# Side-chain swaps in a minibinder against a Streptomyces CPCC protein

The target is a cysteine-rich CPCC domain-containing protein from Streptomyces.

Target sequence: MSDSYPCPCCGHRVLSAMPSSYEICPVCFWEDDGAQFRWPTMSGGANKVSLIEAQRNYQDFGACDEHGRRYVRPPAEDEPLDPAWRPIDLTRDSFEDWAAEDRAPWPDDHSVLCWWLPTFWRRDHP

Starting binder: EIEITPEELRKIISQYGNYEFTESRDIDDDERYHELYFKKDGKTYIIVYVRNIKDQRIRILSIIKLLKEKQ

The two are predicted to dock like this:
């Protein structure tokens, strides 16, 4: 079984590494930029829309943004929706302010950035 | 200019500090241009790369160290 990881935007297991992979998802066209993954409200970056907006766009019209609609395809049989993955829920998931001057150090263990995992470092954070 | 994989890009990025911000723009129908800005030891670095949007090929164009800002 090859290793695969969910795309942060659509949740389909298409990435060959944990998110912040710098791969483009073939299903939703999201480019997995580490900045936009750590700071999902950040507009601009590898993608013009924020990750939160991209997740909503995927649900609404099947691509991370309007530009991506011409590049997407349905998930393949070996690209299932990861059963543990879910979209961001801002009532449960808290994220750093990407404009803050005193940013936390970049974590060694990227699973702490994954809102869908029990390792998420800011669950229920005020 | 060097052709690399996303795995190789991740290794290069890990050598620099936290992100400042990222800029990108689409060029042609097939490529996306990126500038990744990092701050490390009081200096700003920019990794400039272009990637094919239909596959995972990446070309590093340059890595730039900016001089310290005035003040």
């Amino acid at each position: 079984m090859s290793d695969s990881y969910p795309c942060p935007c659509c949740g389909h297991r298409v990435l060959s590494a944990m998110p912040s992979s710098y791969e483009i998802c073939p299903v939703c066209f999201w480019e997995d930029d580490g900045a936009q993954f750590r700071w999902p409200t950040m507009s601009g970056g590898a993608n013009k829309v924020s990750l939160i907006e991209a997740q909503r766009n995927y649900q609404d019209f099947g691509a991370c943004d309007e530009h991506g609609r011409r590049y997407v395809r349905p998930p393949a049989e070996d690209e299932p929706l990861d059963p543990a993955w879910r979209p961001i829920d801002l009532t449960r998931d808290s994220f750093e302010d990407w404009a803050a001057e005193d940013r936390a150090p970049w974590p060694d263990d990227h699973s702490v950035l994954c809102w869908w995992l029990p390792t998420f470092w800011r669950r229920d954070h005020p | 200019e060097i052709e690399i994989t996303p795995e190789e890009l991740r290794k290069i990025i890990s050598q620099y500090g936290n992100y400042e911000f990222t800029e990108s723009r689409d060029i042609d129908d097939d490529e996306r241009y990126h500038e990744l800005y990092f701050k490390k030891d009081g200096k700003t670095y920019i990794i400039v790369y272009v990637r094919n949007i239909k596959d995972q090929r990446i070309r590093i164009l340059s890595i730039i160290k900016l001089l310290k800002e005035k003040q």

All structures here are computed, as is every verdict on whether a swap strengthens, weakens or maintains binding; nothing is measured.

Round 1. I2K+N18D is applied to the starting binder, the initial reference. Ile2, in a loop, has no lasting target contact, and Asn18, on the first strand, grazes target Pro105 and Trp106. The variant scores above the start and becomes the reference. Lys2 stays clear of the target and Asp18 only brushes Trp106, so the contacts do not explain the gain.

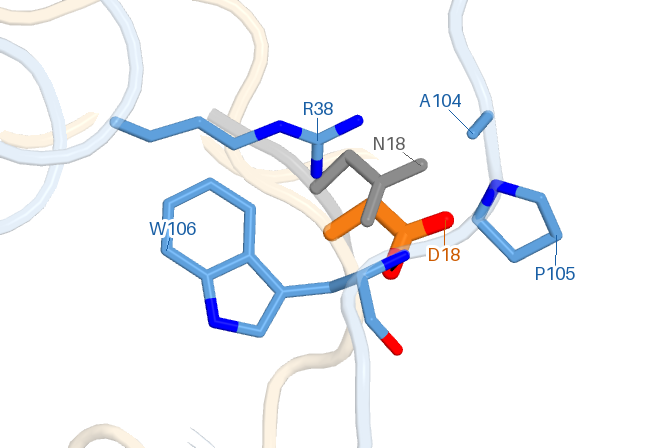
N18D near target Arg38, Ala104, Pro105 and Trp106, with the old side chain gray, the new one orange and target residues blue. In every panel, a dashed line is a polar contact in that particular model; the text follows the consensus of the predictions, so the two can differ.

Round 2. E20S+E23D shortens two acids on the first strand. Binder Glu20 lightly touches target Trp98 and Arg103, and binder Glu23 skims target Gly45. Predicted affinity is essentially unchanged, and the reference stays. Ser20 and Asp23 remain marginal contacts, while binder Arg10 gains a salt bridge to target Glu23. Neither original side chain seems to contribute much here.

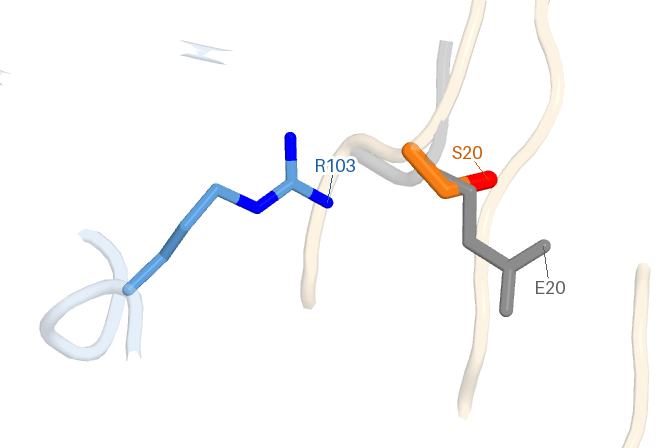
E20S beside target Arg103.

Round 3. R32Y+L36Y alters the second strand. Arg32 forms a salt bridge with target Glu31 and a hydrogen bond to the target's Ala46 backbone; Leu36 just reaches target Tyr22. The pair is expected to reduce affinity and is dropped. Tyr36 settles against target Tyr22 and Ala46 and hydrogen-bonds to Asp33, but Tyr32 only grazes Phe29, and binder Ser24 loses hold of Ala46. The new contacts probably cannot make up for the lost arginine bonds.

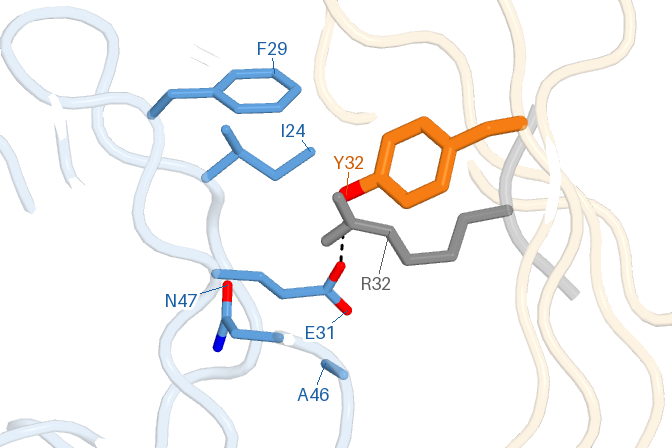
R32Y among target Ile24, Phe29, Glu31, Ala46 and Asn47.

Round 4. E20R+K54Y reverses the charge of Glu20, loosely placed by target Trp98 and Arg103, and replaces loop residue Lys54, which lies against target Tyr71. This variant scores below the reference and is set aside. Arg20 makes no persistent contact, Tyr54 hardly reaches Tyr71, and binder Ser24 and Arg32 lose their bonds to the target's Ala46 backbone. Repulsion from Arg103 or a poorer fit at Tyr71 could be responsible.

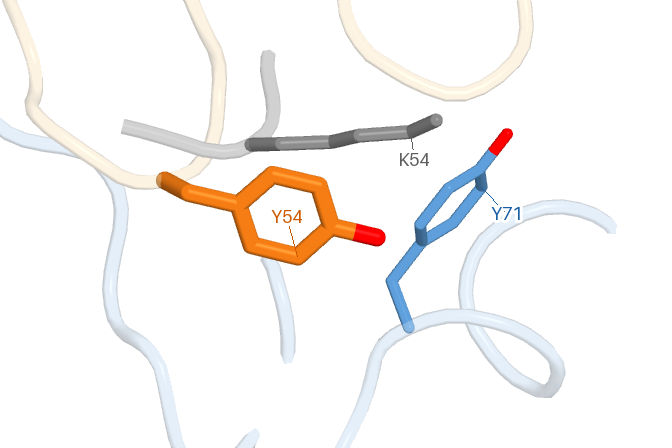
K54Y next to target Tyr71.

Round 5. E20L alone puts a hydrophobic side chain where Glu20 brushes target Trp98 and Arg103. The result is level with the reference, which is retained. Leu20 makes only glancing contact with target Trp39 and Arg103. As with serine, losing the acid carries no evident cost, suggesting that this position is peripheral in the current design.

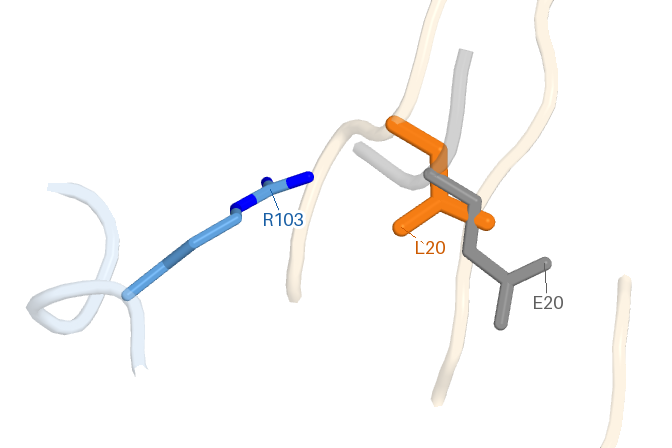
E20L beside target Arg103.

Round 6. F21I+E23I changes two first-strand residues with faint contacts, Phe21 to target Trp98 and binder Glu23 to target Gly45. Predicted affinity holds steady, and neither swap is kept. Neither isoleucine engages the target. Binder Thr22 gains a hydrogen bond to target Asp33, while Ser24 loses its bond to the target's Ala46 backbone. There appears to have been little to lose at the swapped positions.

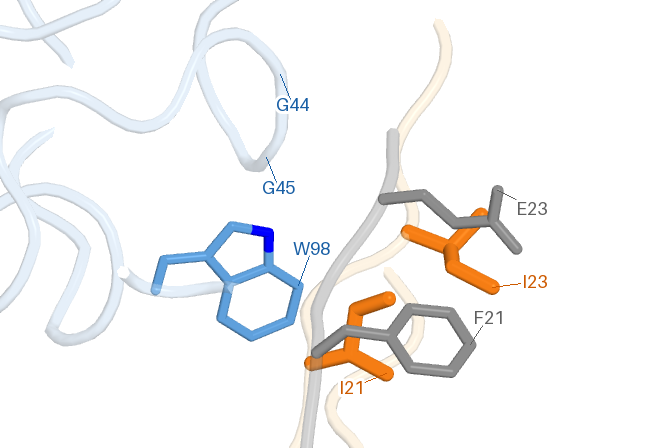
F21I+E23I with target Gly44, Gly45 and Trp98.

Round 7. L9V+D29E shortens Leu9, which rests on target Tyr22 from the first helix, and lengthens loop residue Asp29, whose backbone hydrogen-bonds to target Tyr71. Predicted affinity decreases, so the reference stands. Glu29 preserves the backbone bond, but Val9 no longer reaches the target. Lost hydrophobic contact with the Tyr22 ring is the likelier cause, though neither swap is tested alone.

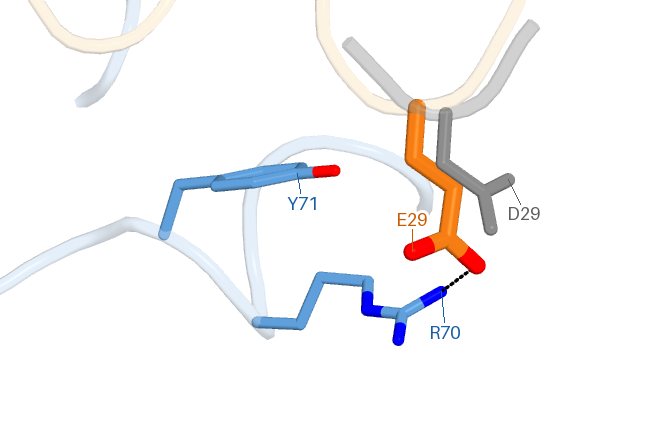
D29E near target Arg70 and Tyr71.

Round 8. R10L+H34I replaces two polar residues with hydrophobic ones. Helical Arg10 lies along target Ser21 and Tyr22 and bonds to the Ser21 backbone; His34, on the second strand, hydrogen-bonds to target Glu31 and contacts Ala46. The design scores below the reference and is discarded. Leu10 keeps only the Tyr22 contact, and Ile34 scarcely meets Glu31. Neither side chain can donate a hydrogen bond, which plausibly accounts for the decline.

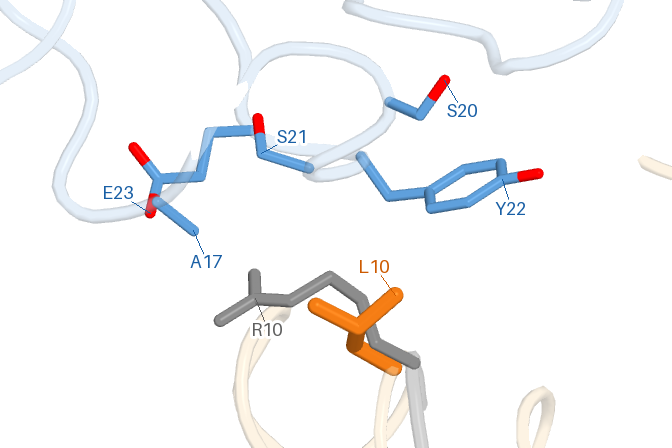
R10L with target Ala17, Ser20, Ser21, Tyr22 and Glu23.

Round 9. N52G removes a third-strand side chain from a position that only skims target Ile24. No clear change in affinity is predicted, and the swap is not adopted. Gly52 keeps the same faint contact, so the asparagine probably adds little. Binder Ser24 and Arg32 lose their bonds to the target's Ala46 backbone without an evident penalty, though binder Arg10 gains a salt bridge to target Glu23.

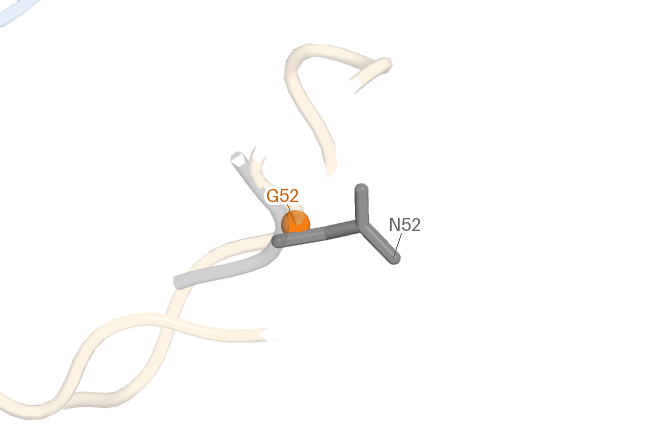
N52G, with no target residue near enough to be drawn.

Round 10. D29E+R32A acts on Asp29, backbone-bonded to target Tyr71, and Arg32, which links target Glu31 and the Ala46 backbone. Predicted affinity decreases sharply, leaving the reference in place. Ala32 is out of contact, and Glu29 now only grazes Tyr71. Both variants lacking Arg32 fare worse, which suggests that its long, positive reach to Glu31 matters, although D29E may share the cost.

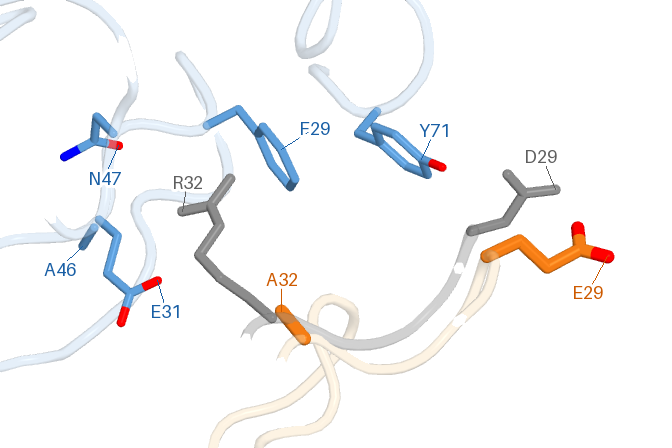
D29E+R32A with target Phe29, Glu31, Ala46, Asn47 and Tyr71.

Round 11. R10K+V48I makes two conservative swaps. Arg10 contacts target Ser21 and Tyr22 and bonds to the Ser21 backbone, while Val48, on the third strand, is away from the target. The pair is expected to enhance affinity and becomes the reference. Lys10 bonds to the target's Ser20 backbone and His110 while still touching Tyr22, and binder Asp26 gains a hydrogen bond to target His67. Lysine may fit this polar patch better, though Ile48, still out of contact, could help through the binder's fold.

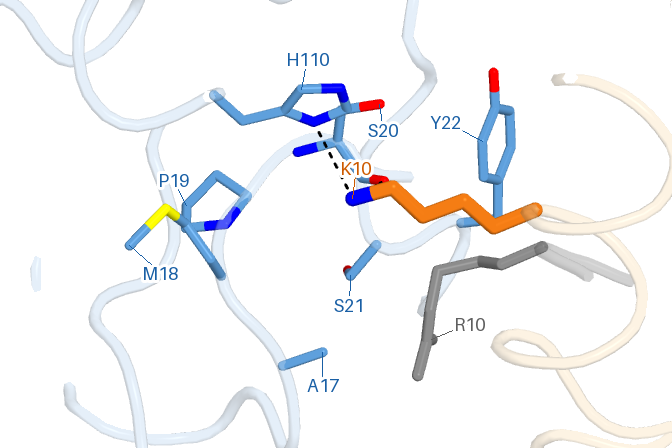
R10K with target Ala17, Met18, Pro19, Ser20, Ser21, Tyr22 and His110.

Round 12. P6A+Q56E changes Pro6, which sits on target Tyr22 and Glu23 from the first helix, and loop residue Gln56, which touches target Glu23 and bonds to the Ile24 backbone. The variant scores below the reference and is not kept. Ala6 loses Tyr22, and Glu56 touches Ile24 without the hydrogen bond. Glutamate lacks glutamine's amide donor and brings negative charge near target Glu23, so either swap could be costly.

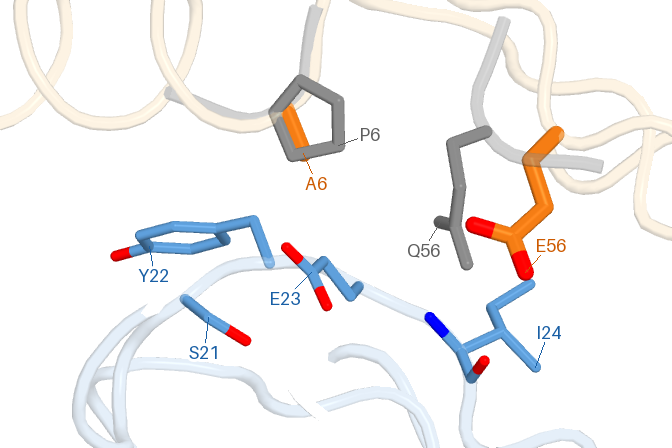
P6A+Q56E with target Ser21, Tyr22, Glu23 and Ile24.

Round 13. Y19H+D26V modifies the first strand. Tyr19 nestles against target Gly34, Ala35, Trp39 and Trp106, bonding to Tyr22 through its side chain and Arg103 through its backbone; Asp26 hydrogen-bonds to target His67. Predicted affinity stays about the same, and so does the reference. His19 retains Gly34, Ala35 and Trp106, Val26 makes no contact, and binder Asp18 gains a bond to the Trp106 backbone. The lost hydrogen bonds may be dispensable, or the changes may offset each other.

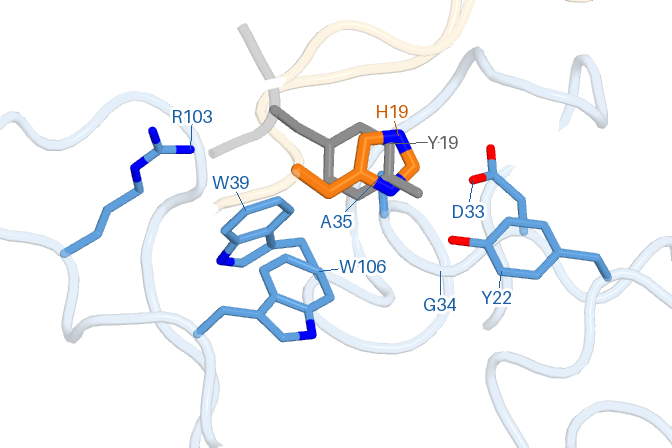
Y19H among target Tyr22, Asp33, Gly34, Ala35, Trp39, Arg103 and Trp106.

Round 14. R25V+D26S replaces first-strand neighbors Arg25, which has no regular target partner, and Asp26, bonded to target His67. These swaps are expected to reduce affinity and are left behind. Neither new residue contacts the target, and binder Asp29 loses a salt bridge to target Arg70. Since the His67 bond also vanishes in round 13 without a net penalty, the cause may instead be a shift in the adjoining loop.

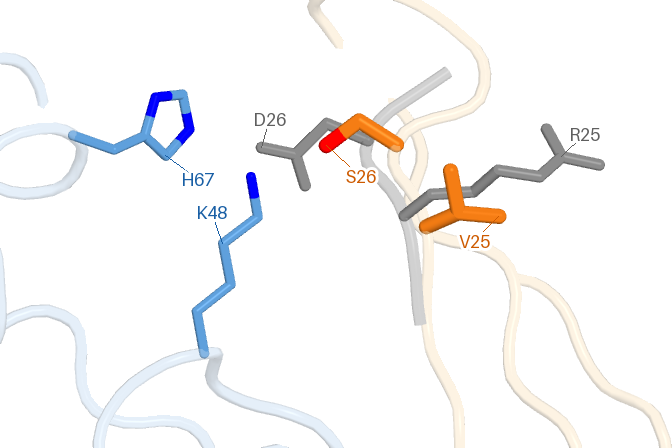
R25V+D26S near target Lys48 and His67.

Round 15. P6E+Q56E places acids at Pro6, against target Tyr22 and Glu23, and at Gln56, which meets target Glu23 and the Ile24 backbone. The design scores far below the reference and is rejected. No reliable bound arrangement emerges, so new contacts cannot be assigned. The only difference from round 12 is glutamate rather than alanine at position 6, suggesting that a further negative charge near target Glu23 is poorly tolerated.

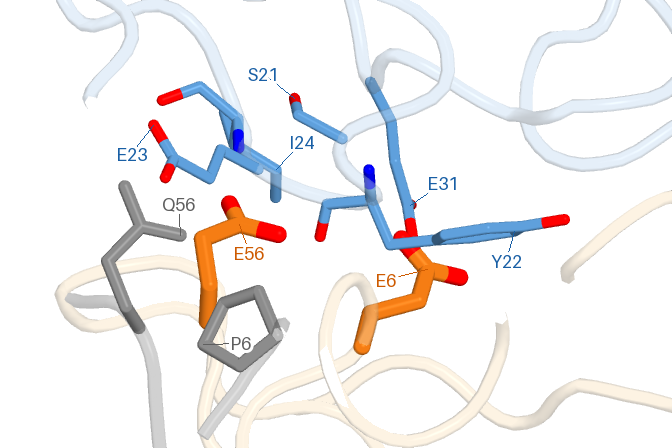
P6E+Q56E laid onto the earlier design's pose, with target Ser21, Tyr22, Glu23, Ile24 and Glu31.

Round 16. Y19L alone replaces the ring that contacts target Gly34, Ala35, Trp39 and Trp106, at a position also bonded to target Tyr22 and Arg103. Predicted affinity increases, and this becomes the reference. Leu19 keeps Gly34, Ala35 and Trp106 and forms a backbone bond to Trp106. Binder Asp18 now leans on Trp106, and Glu20 gains a backbone bond and a salt bridge to target Arg103. A compact hydrophobic side chain probably lets this stretch of strand seat better.

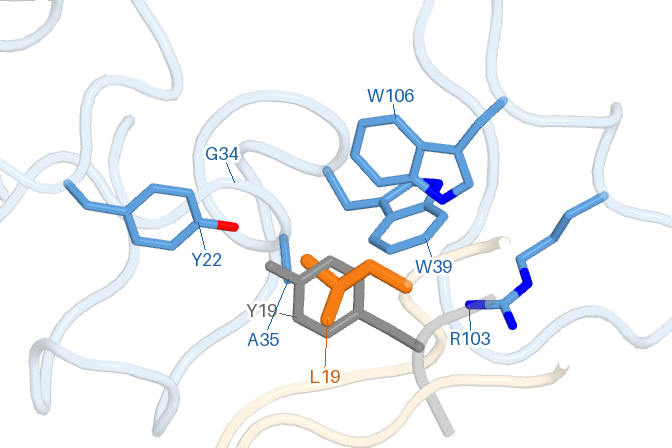
Y19L among target Tyr22, Gly34, Ala35, Trp39, Arg103 and Trp106.

Round 17. L9S+E20A trims Leu9, resting on target Tyr22, and Glu20, now paired with target Arg103. A large drop in affinity is predicted, and the reference is unchanged. Ser9 leaves the target, and binder Pro6 also loses Tyr22; Ala20 keeps the backbone bond but not the salt bridge. Together with round 7, this points to a need for leucine's reach at position 9, though the acid at 20 may matter more than it did earlier.

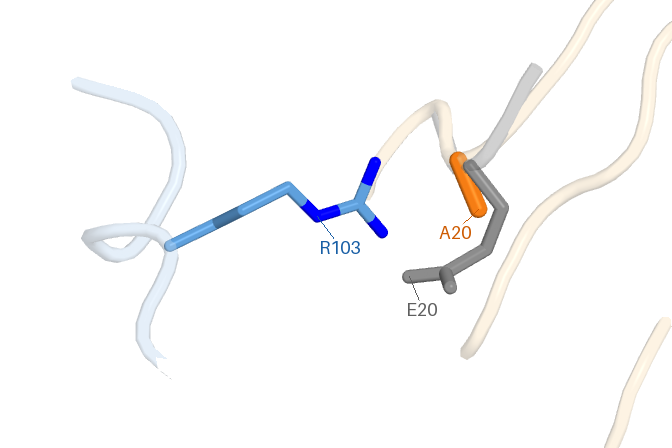
E20A beside target Arg103.

Round 18. S24L enlarges first-strand Ser24, whose hydroxyl bonds to the backbone of target Gly45 and Ala46 while its own backbone pairs with Gly45. The swap scores far below the reference and is dropped. Leu24 keeps the backbone pairing and touches target Ala46 and Lys48, but the hydroxyl bonds are gone. Binder Lys10 also loses its bond to target Ser20, and Asp29 its salt bridge to target Arg70. This site likely needs a small polar residue, with extra bulk disturbing the wider interface.

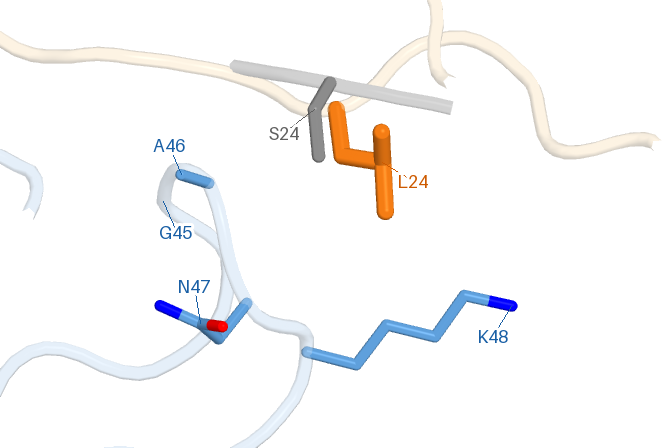
S24L with target Gly45, Ala46, Asn47 and Lys48.

The best design overall comes from round 16 and carries I2K+R10K+N18D+Y19L+V48I. It scores far above the start, and its interface is predicted with confidence.

Final binder: EKEITPEELKKIISQYGDLEFTESRDIDDDERYHELYFKKDGKTYIIIYVRNIKDQRIRILSIIKLLKEKQ

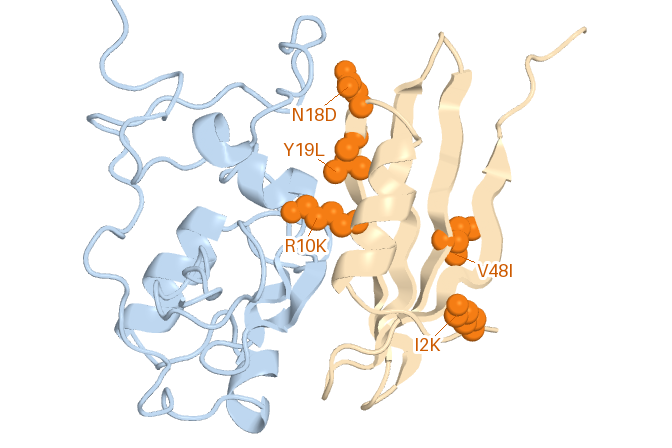
The final complex, with the target pale blue, the binder pale orange and side chains that differ from the start as orange spheres.

The predictions favor hydrophobic cover for target Tyr22, supplied by binder Pro6, Leu9 and Ile13, with a donor such as Lys10 reaching the nearby target backbone. Around target Glu31 they favor positive charge and hydrogen-bond donors, here binder Arg32, His34, Tyr49 and Arg51. Along the first strand, they prefer leucine to tyrosine at 19, against target Gly34, Ala35 and Trp106, and serine to leucine at 24, against the target's Gly45 and Ala46 backbone. These two preferences rest on single swaps, whereas most others are inferred from pairs.

In the final model, binder Glu20 and Asp29 pair with target Arg103 and Arg70. Binder Ile53, never varied, covers target Ile24, Phe29 and Tyr71, with Lys54 also on Tyr71 and Gln56 bonded to the Ile24 backbone. Binder positions 21, 23 and 52 appear tolerant. The predictions argue against acids at binder positions 6 and 56 near target Glu23, shorter side chains at 9, bulk at 24, and removal of the donors facing target Glu31.